# Tuning a minibinder against YbeY

The target is the bacterial endoribonuclease YbeY.

Target sequence: MKEPDLSVHCRVELSDPGWQVDSKALVVLVARIARLIQPEIMAIPGVRHAVAISCYFVPGSQMRELNRDHRGSDSITDMLSFPLGYAAPGTGWVLGDIVICMDAVEGKAISSGNELDDQLAFSLVHSLLHLVGFDHTLEHDRALMEHREEVVFATIAQGHCSHVARRPA

Starting binder sequence: MNLAEIYARIFKRFVEAAISYLEEGDTEKSKIFLKLAEKALKFLKKLLDYEEVKEPRKEVKKLRKIFE

Folding the sequences together gives this model.
């Protein structure tokens, strides 16, 4: 019998006026990634077959404050992950929260020579793998995690639809 | 959504996680999330006045008392 696909509840909160985000497309992308890493999610002790993920888009100034407060780094980063991993009545399994700064994602895309949508997708793969790795032995195998990132990202088609655009002034 | 609202949501998530693990008998994970909630509350106190953090303070105090 084939295992049913993971039920994914993704919430998107838009708090960066400099960017337009296609929330429906982003929810689809996050769900695709989560289903590709379903074996890792389902290995979490006590996990439910329904998971919740929240994504918050913030400006660089807020990301800098969050990064300083939570990682001790006075800099802007593309994503901050908050692994949670708990059961919530009516929701299922709260996997975690991701805070996203599109200015930093764009900067990373430019420096890496990647299309913006590809860079966003790769950063999300990394963040979601981080969310599931927090509840397991992270020291187990960083090389294995990096390989898993590459495989998952390669499975997701590169730069085929726009999820984000810089908002016109 | 401003920084205070972000921290308030992070705080609420950490408190919920601490309660969930406490109810399941995992006191070690519950304590970890309580410490994270306390850290988030510290940053909320920098951004909000006393009346705005009164209820978050009470929530943390209740949880801390369980482990004392």

Every structure and effect described here rests on a computed prediction of the interface, not on measurement.

Step 1. The starting design, our current lead, receives p.Met1Ser. The binder's Met1 rests against target Tyr56 and hydrogen-bonds to target Ser15 through its backbone. Given this mutation, the variant is expected to fall far short of the lead in binding. The model cannot place it reliably on the target. Serine is small and polar, so it may give up useful nonpolar contact, but no contacts are available to confirm that.

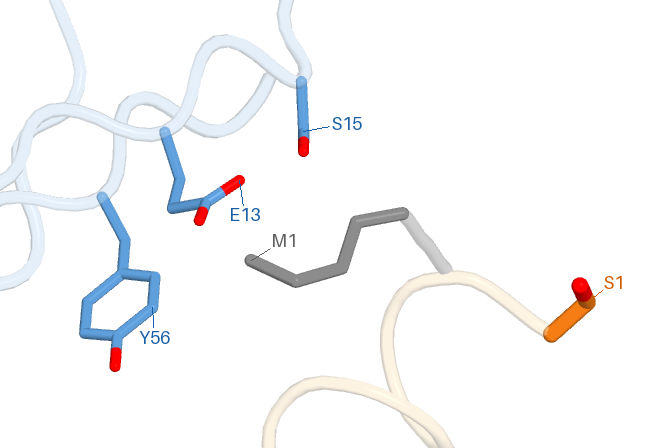
The p.Met1Ser variant laid onto the lead's pose near target Glu13, Ser15 and Tyr56, with the old side chain gray, the new one orange and target residues blue. In every panel, a dashed line is a polar contact in that particular model; the text follows the consensus of the predictions, so the two can differ.

Step 2. In p.Met1Arg + p.Tyr21Leu, Met1 changes along with a tyrosine on the binder's first helix, which lies against target Gly85 and hydrogen-bonds to its backbone. With both in place, binding is expected to decrease sharply relative to the current lead. No dependable pose emerges. Leucine cannot make the tyrosine's hydrogen bond, and arginine puts a charge in place of a nonpolar side chain. Either could be responsible.

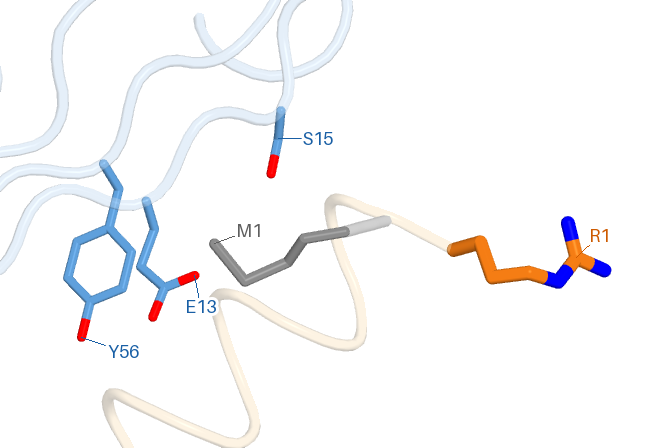
The p.Met1Arg mutation laid onto the lead's pose, with target Glu13, Ser15 and Tyr56.

Step 3. Next comes p.Met1Arg + p.Arg9Ile. The binder's Arg9 touches target Tyr56 and forms a salt bridge with target Glu13, while sitting near the like-charged target Arg11. This variant is predicted to lose affinity. Ile9 keeps the Tyr56 contact without the salt bridge, and binder Arg13 gains a hydrogen bond to Tyr56. Arg1 finds no stable partner, so losing Met1's contacts is one plausible cost.

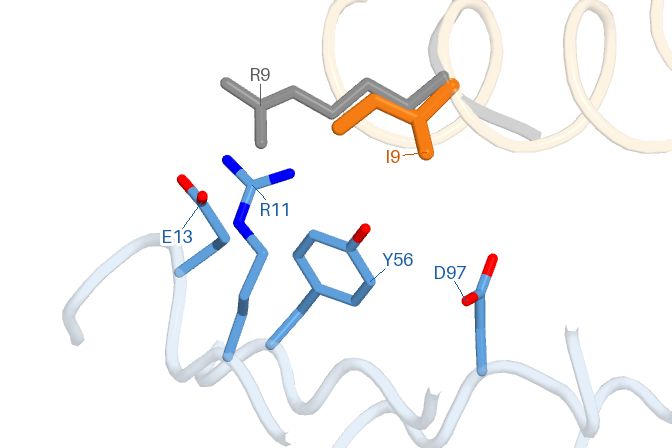
The p.Arg9Ile mutation with target Arg11, Glu13, Tyr56 and Asp97.

Step 4. The pair p.Ile6Leu + p.Arg9Glu alters Ile6, which sits against target Leu66, and reverses the charge of Arg9. Incorporating it is predicted to reduce affinity. Leu6 reaches target Tyr56 and Val99 as well as Leu66, and Glu9 pairs with target Arg11. However, position 9 loses its contacts with target Glu13 and Tyr56, and binder Arg13 now lies near Arg11's positive charge. The new contacts apparently fail to cover the cost.

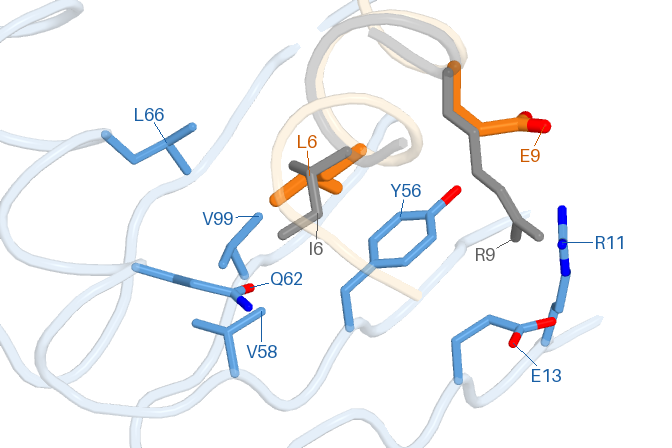
The p.Ile6Leu + p.Arg9Glu mutations with target Arg11, Glu13, Tyr56, Leu66 and Val99.

Step 5. With p.Ile6Trp + p.Phe43Lys, the isoleucine beside target Leu66 changes together with Phe43, which leans on target Asp69 from the binder's second helix. Predicted affinity stands far below that of the current lead, and the binding pose is uncertain. Tryptophan may be too bulky for the space Ile6 fills, though the lysine could also contribute.

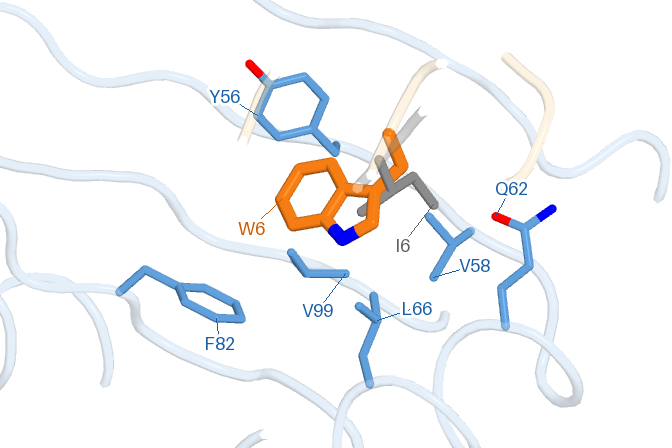
The p.Ile6Trp mutation among target Tyr56, Val58, Gln62, Leu66, Phe82 and Val99.

Step 6. The mutations p.Met1Glu + p.Ala17Met replace Met1, next to target Ser15 and Tyr56, and Ala17, whose methyl group meets target Tyr86. When they are introduced, predicted binding declines steeply. The model settles on no convincing complex. Glutamate could be repelled by the nearby target Glu13, or methionine could crowd Tyr86.

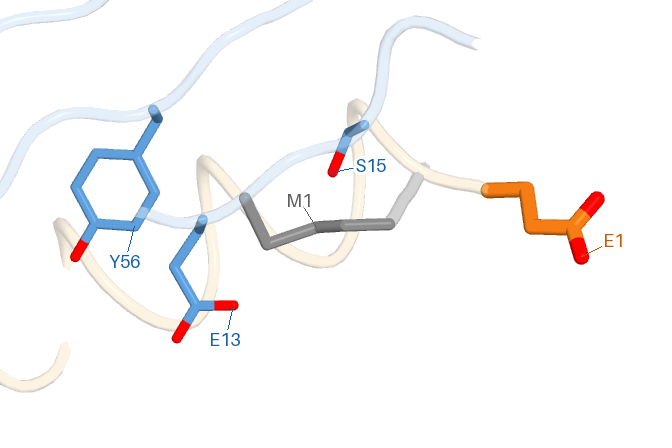
The p.Met1Glu mutation laid onto the lead's pose, beside target Glu13, Ser15 and Tyr56.

Step 7. Now consider p.Arg13Leu + p.Glu16Tyr. The binder's Arg13 forms a salt bridge with target Asp97, hydrogen-bonds to Ser54 and lies along Leu84. Binder Glu16 touches and hydrogen-bonds to target Tyr86. This variant is expected to bind far less well than the current lead, and it has no reliable pose. Leucine can supply neither of the arginine's polar interactions, a likely cost, although the two mutations cannot be separated.

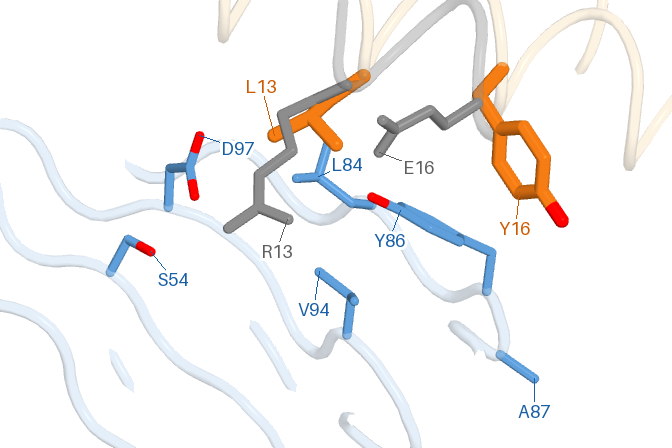
The p.Arg13Leu + p.Glu16Tyr mutations with target Ser54, Leu84, Tyr86 and Asp97.

Step 8. In p.Tyr21Phe + p.Phe43Leu, the binder swaps the residues that meet target Gly85 and Asp69, respectively. Binding is expected to drop well below that of the current lead. The model offers no trustworthy placement. Phenylalanine keeps Tyr21's ring but lacks the hydroxyl that can bond to the Gly85 backbone. That is a reasonable suspect, but Leu43 may share the blame.

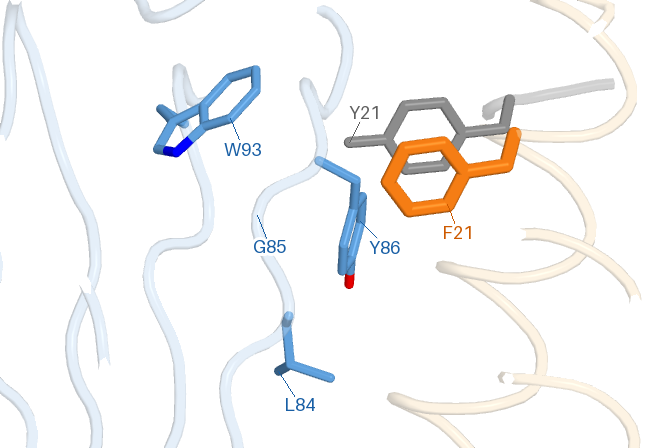
The p.Tyr21Phe mutation with target Leu84, Gly85, Tyr86 and Trp93.

Step 9. Here p.Tyr21Leu appears alone, replacing the binder's tyrosine at target Gly85. The variant is predicted to lose a great deal of affinity, and again no pose is dependable. This mutation is therefore enough to account for step 2. Both replacements tried here lack a hydroxyl, which suggests that the hydrogen bond to the target backbone helps hold the binder in position.

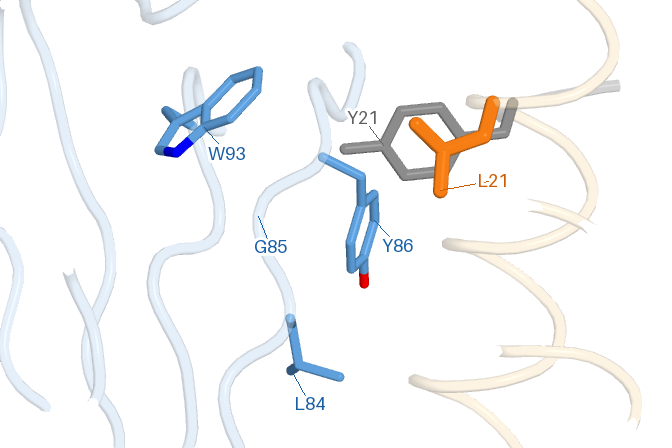
The p.Tyr21Leu mutation with target Leu84, Gly85, Tyr86 and Trp93.

Step 10. The single mutation p.Phe43Arg puts a positive charge where the binder's ring touches target Asp69. Incorporating it is predicted to reduce affinity. Arg43 keeps that contact and adds a salt bridge to Asp69, so the contacts do not explain the decline. In general, a salt bridge must repay the cost of stripping water from two charges, and this one may not.

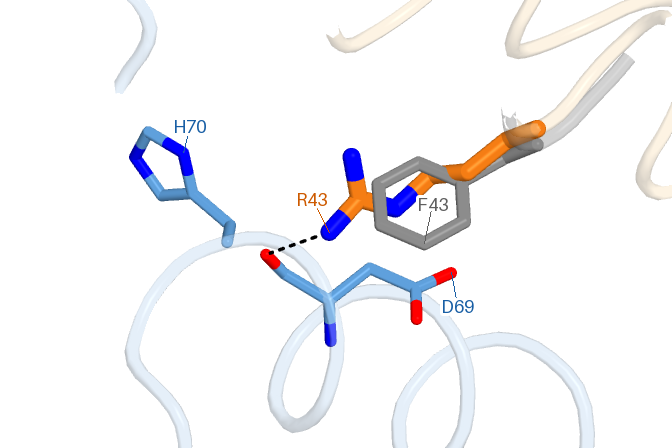
The p.Phe43Arg mutation beside target Asp69 and His70.

Step 11. The pair p.Ala17Gln + p.Lys29Glu changes the alanine against target Tyr86 and a second-helix lysine with no lasting target contact. Predicted affinity stands far below that of the current lead, with no well-defined complex. As in step 6, a longer side chain at binder position 17 accompanies a large loss. Space near Tyr86 may be tight, although both variants carry a second mutation.

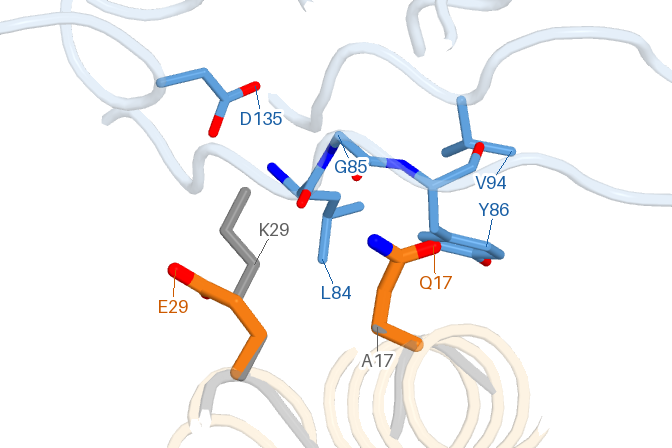
The p.Ala17Gln + p.Lys29Glu variant laid onto the lead's pose, with target Leu84, Gly85, Tyr86, Val94 and Asp135.

Step 12. In p.Lys12Tyr + p.Ile32Lys, one residue changes on each binder helix, and neither has a regular partner on the target. When they are introduced, predicted binding improves, and this variant becomes the current lead. The new residues make no consistent target contact either, so the interface does not explain the gain. An effect on the binder's own fold is possible.

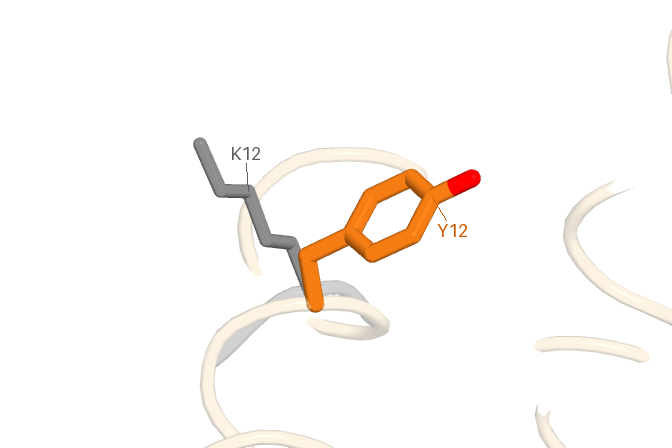
The p.Lys12Tyr mutation, with no target residue close enough to draw.

Step 13. Next, p.Ala17Gly + p.Lys46Arg removes the methyl group facing target Tyr86 and replaces a lysine that has no steady hold on the target. The variant is expected to surpass the current lead, and both mutations carry forward. Arg46 forms salt bridges with target Glu65 and Asp69, despite the nearby target Arg68. Gly17 only grazes Tyr86, but that residue gains a backbone hydrogen bond with binder Arg13 and contact with binder Phe33. Closer seating of Tyr86, the new charge pairs or both could account for the gain.

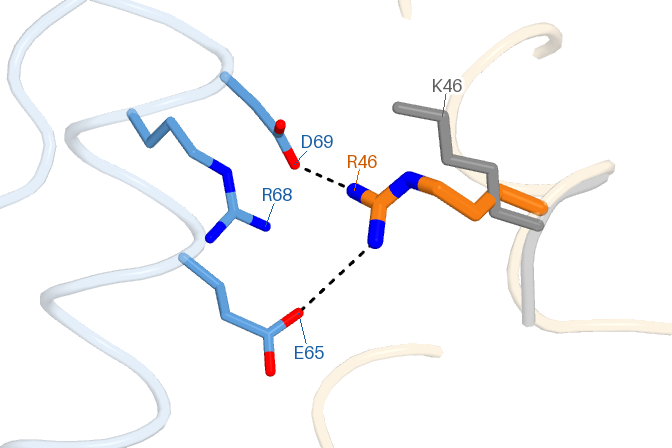
The p.Lys46Arg mutation with target Glu65, Arg68 and Asp69.

Step 14. In p.Met1Ala + p.Phe43His, the outgoing Met1 touches target Glu13 and Tyr56 and bonds to Ser15, while Phe43 rests on target Asp69. Binding is expected to stay about level, and the current lead is kept. Ala1 makes backbone hydrogen bonds to target Ser15 and Gln62, His43 still meets Asp69, and binder Ile6 picks up target Val58. Methionine's bulk thus seems dispensable in this setting, so size alone is a poor explanation for step 1.

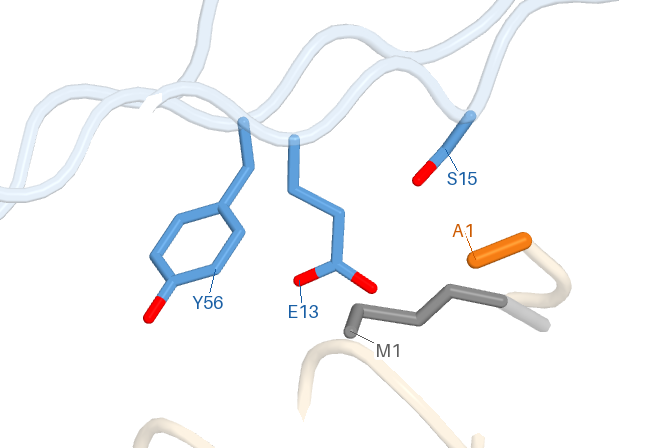
The p.Met1Ala mutation with target Glu13, Ser15 and Tyr56.

Step 15. The mutation p.Tyr7Gln replaces a first-helix tyrosine that lies against target Leu66 and Asp69 and hydrogen-bonds to the latter. The variant is predicted to gain affinity and becomes the current lead. Gln7 retains the Leu66 contact and hydrogen-bonds to both Asp69 and target His70. Its flexible amide can donate and accept hydrogen bonds at once, which probably suits this polar stretch of target helix better than a rigid ring.

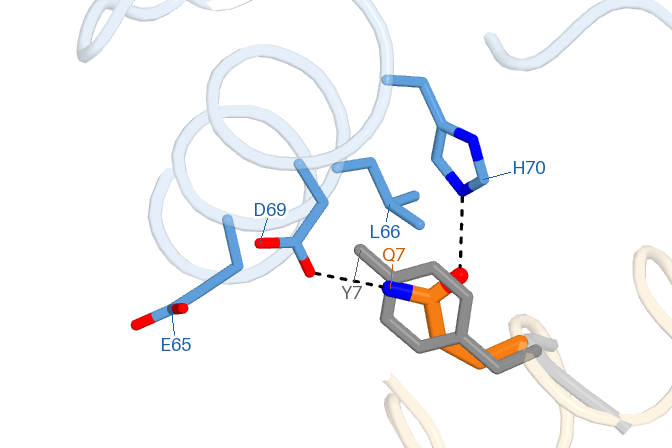
The p.Tyr7Gln mutation with target Glu65, Leu66, Asp69 and His70.

Step 16. Now p.Arg9Ile is made alone, replacing the arginine that touches target Tyr56 and sits between target Glu13 and Arg11. Incorporating it is predicted to leave affinity about unchanged, so the current lead stays. Ile9 keeps the Tyr56 contact, and binder Met1 adds a backbone hydrogen bond to target Gln62. Losing an attraction and a repulsion together may roughly cancel out. This points to Arg1 as the cost in step 3, though the lead has since changed.

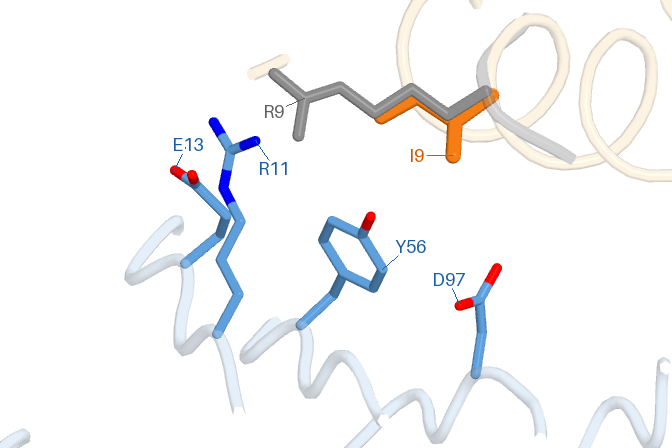
The p.Arg9Ile mutation with target Arg11, Glu13, Tyr56 and Asp97.

Step 17. The pair p.Arg9Asn + p.Arg13Trp replaces two binder arginines. Arg9 meets target Glu13 and Tyr56, while Arg13 engages target Ser54, Leu84, Tyr86 and Asp97. Predicted affinity stands far below that of the current lead, and the model finds no secure pose. Because position 9 has just tolerated losing its charge, suspicion falls mainly on Trp13, which cannot form the Asp97 salt bridge. Asn9 may still contribute.

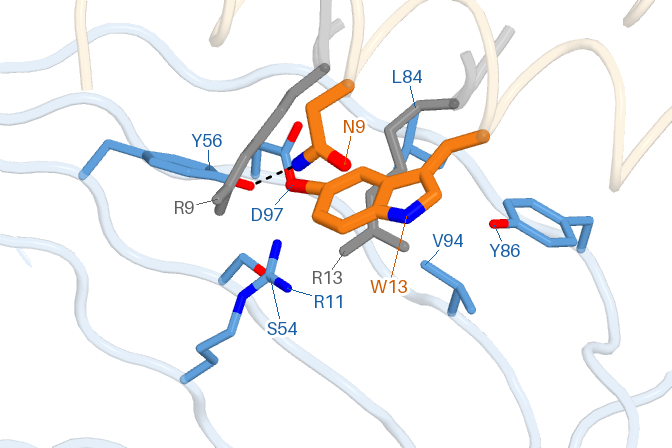
The p.Arg9Asn + p.Arg13Trp mutations with target Arg11, Ser54, Tyr56, Leu84, Tyr86 and Asp97.

Step 18. With p.Phe43Ala, the binder gives up a ring that now touches target Asp69 and His70. Predicted binding holds roughly steady, and the current lead remains. Ala43 still reaches Asp69, while binder Lys39, Phe14 and Arg13 gain contacts with target His70, Phe82 and Val94, respectively. The ring appears to be optional, perhaps because small adjustments elsewhere make up for it.

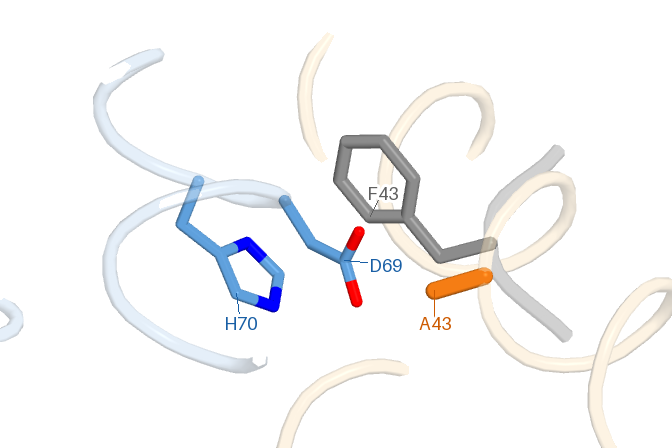
The p.Phe43Ala mutation beside target Asp69 and His70.

Step 19. In p.Ser20Glu + p.Glu24Gln, the outgoing Ser20 touches target Tyr86 and hydrogen-bonds to the backbone of Ala87, while Glu24 forms a salt bridge with target Arg48. The variant is expected to roughly equal the current lead, which is retained. Glu20 only brushes target Tyr86 through Pro89, and Gln24 has no lasting partner. Both polar links disappear at little predicted cost, suggesting that this edge of the interface is forgiving.

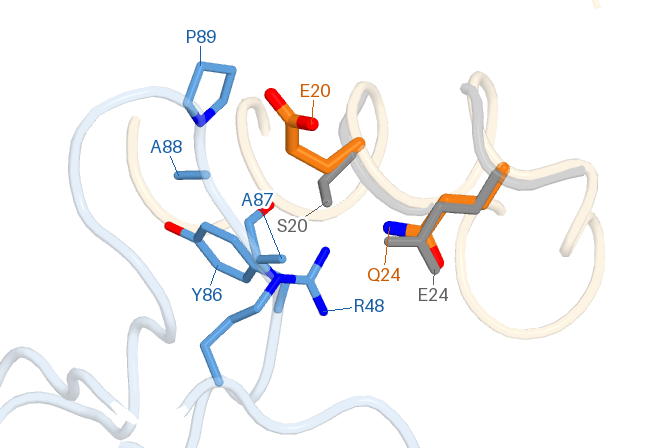
The p.Ser20Glu + p.Glu24Gln mutations with target Arg48, Tyr86, Ala87, Ala88 and Pro89.

The best design overall is the lead from step 15, carrying p.Tyr7Gln + p.Lys12Tyr + p.Ala17Gly + p.Ile32Lys + p.Lys46Arg. It is predicted to bind far better than the starting design, and its interface is modelled with confidence.

Final binder sequence: MNLAEIQARIFYRFVEGAISYLEEGDTEKSKKFLKLAEKALKFLKRLLDYEEVKEPRKEVKKLRKIFE

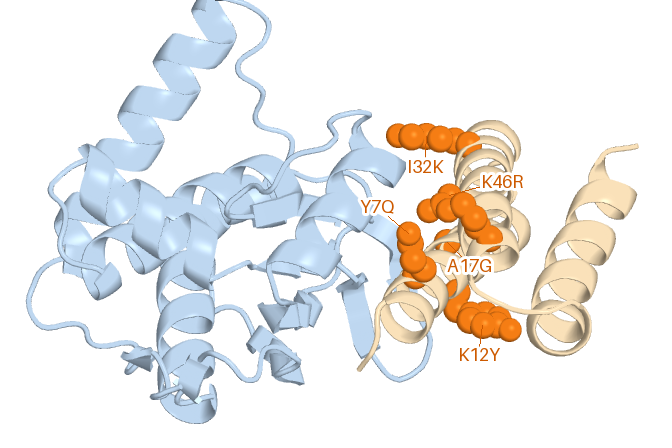
The whole final complex, with the target pale blue, the binder pale orange and the side chains that differ from the start shown as orange spheres.

So what does YbeY want from a binder? The predictions favor a nonpolar core, with binder Leu3 and Ile6 on target Leu66, Ile10 on target Phe82, and Phe14 and Phe33 on target Leu84. Of these, only Ile6 was varied. Around that core, they favor tyrosine at binder position 21 to hydrogen-bond to the target's Gly85 backbone, and arginine at 13 to reach target Asp97 and Ser54. They also favor glutamine at 7 to bond to target Asp69 and His70. Paired mutations support a very small residue at 17, leaving room for target Tyr86, and arginine at 46, facing Asp69.

The predictions argue against leucine at binder position 21, serine at 1 and arginine at 43. With less certainty, they also disfavor losing Arg13, bulk at 6 or 17, and charged side chains at 1. There is more freedom at 9, 20, 24 and 43, but extra contacts alone are no guide. Variants with new salt bridges at 9 and 43 were both predicted to bind less well.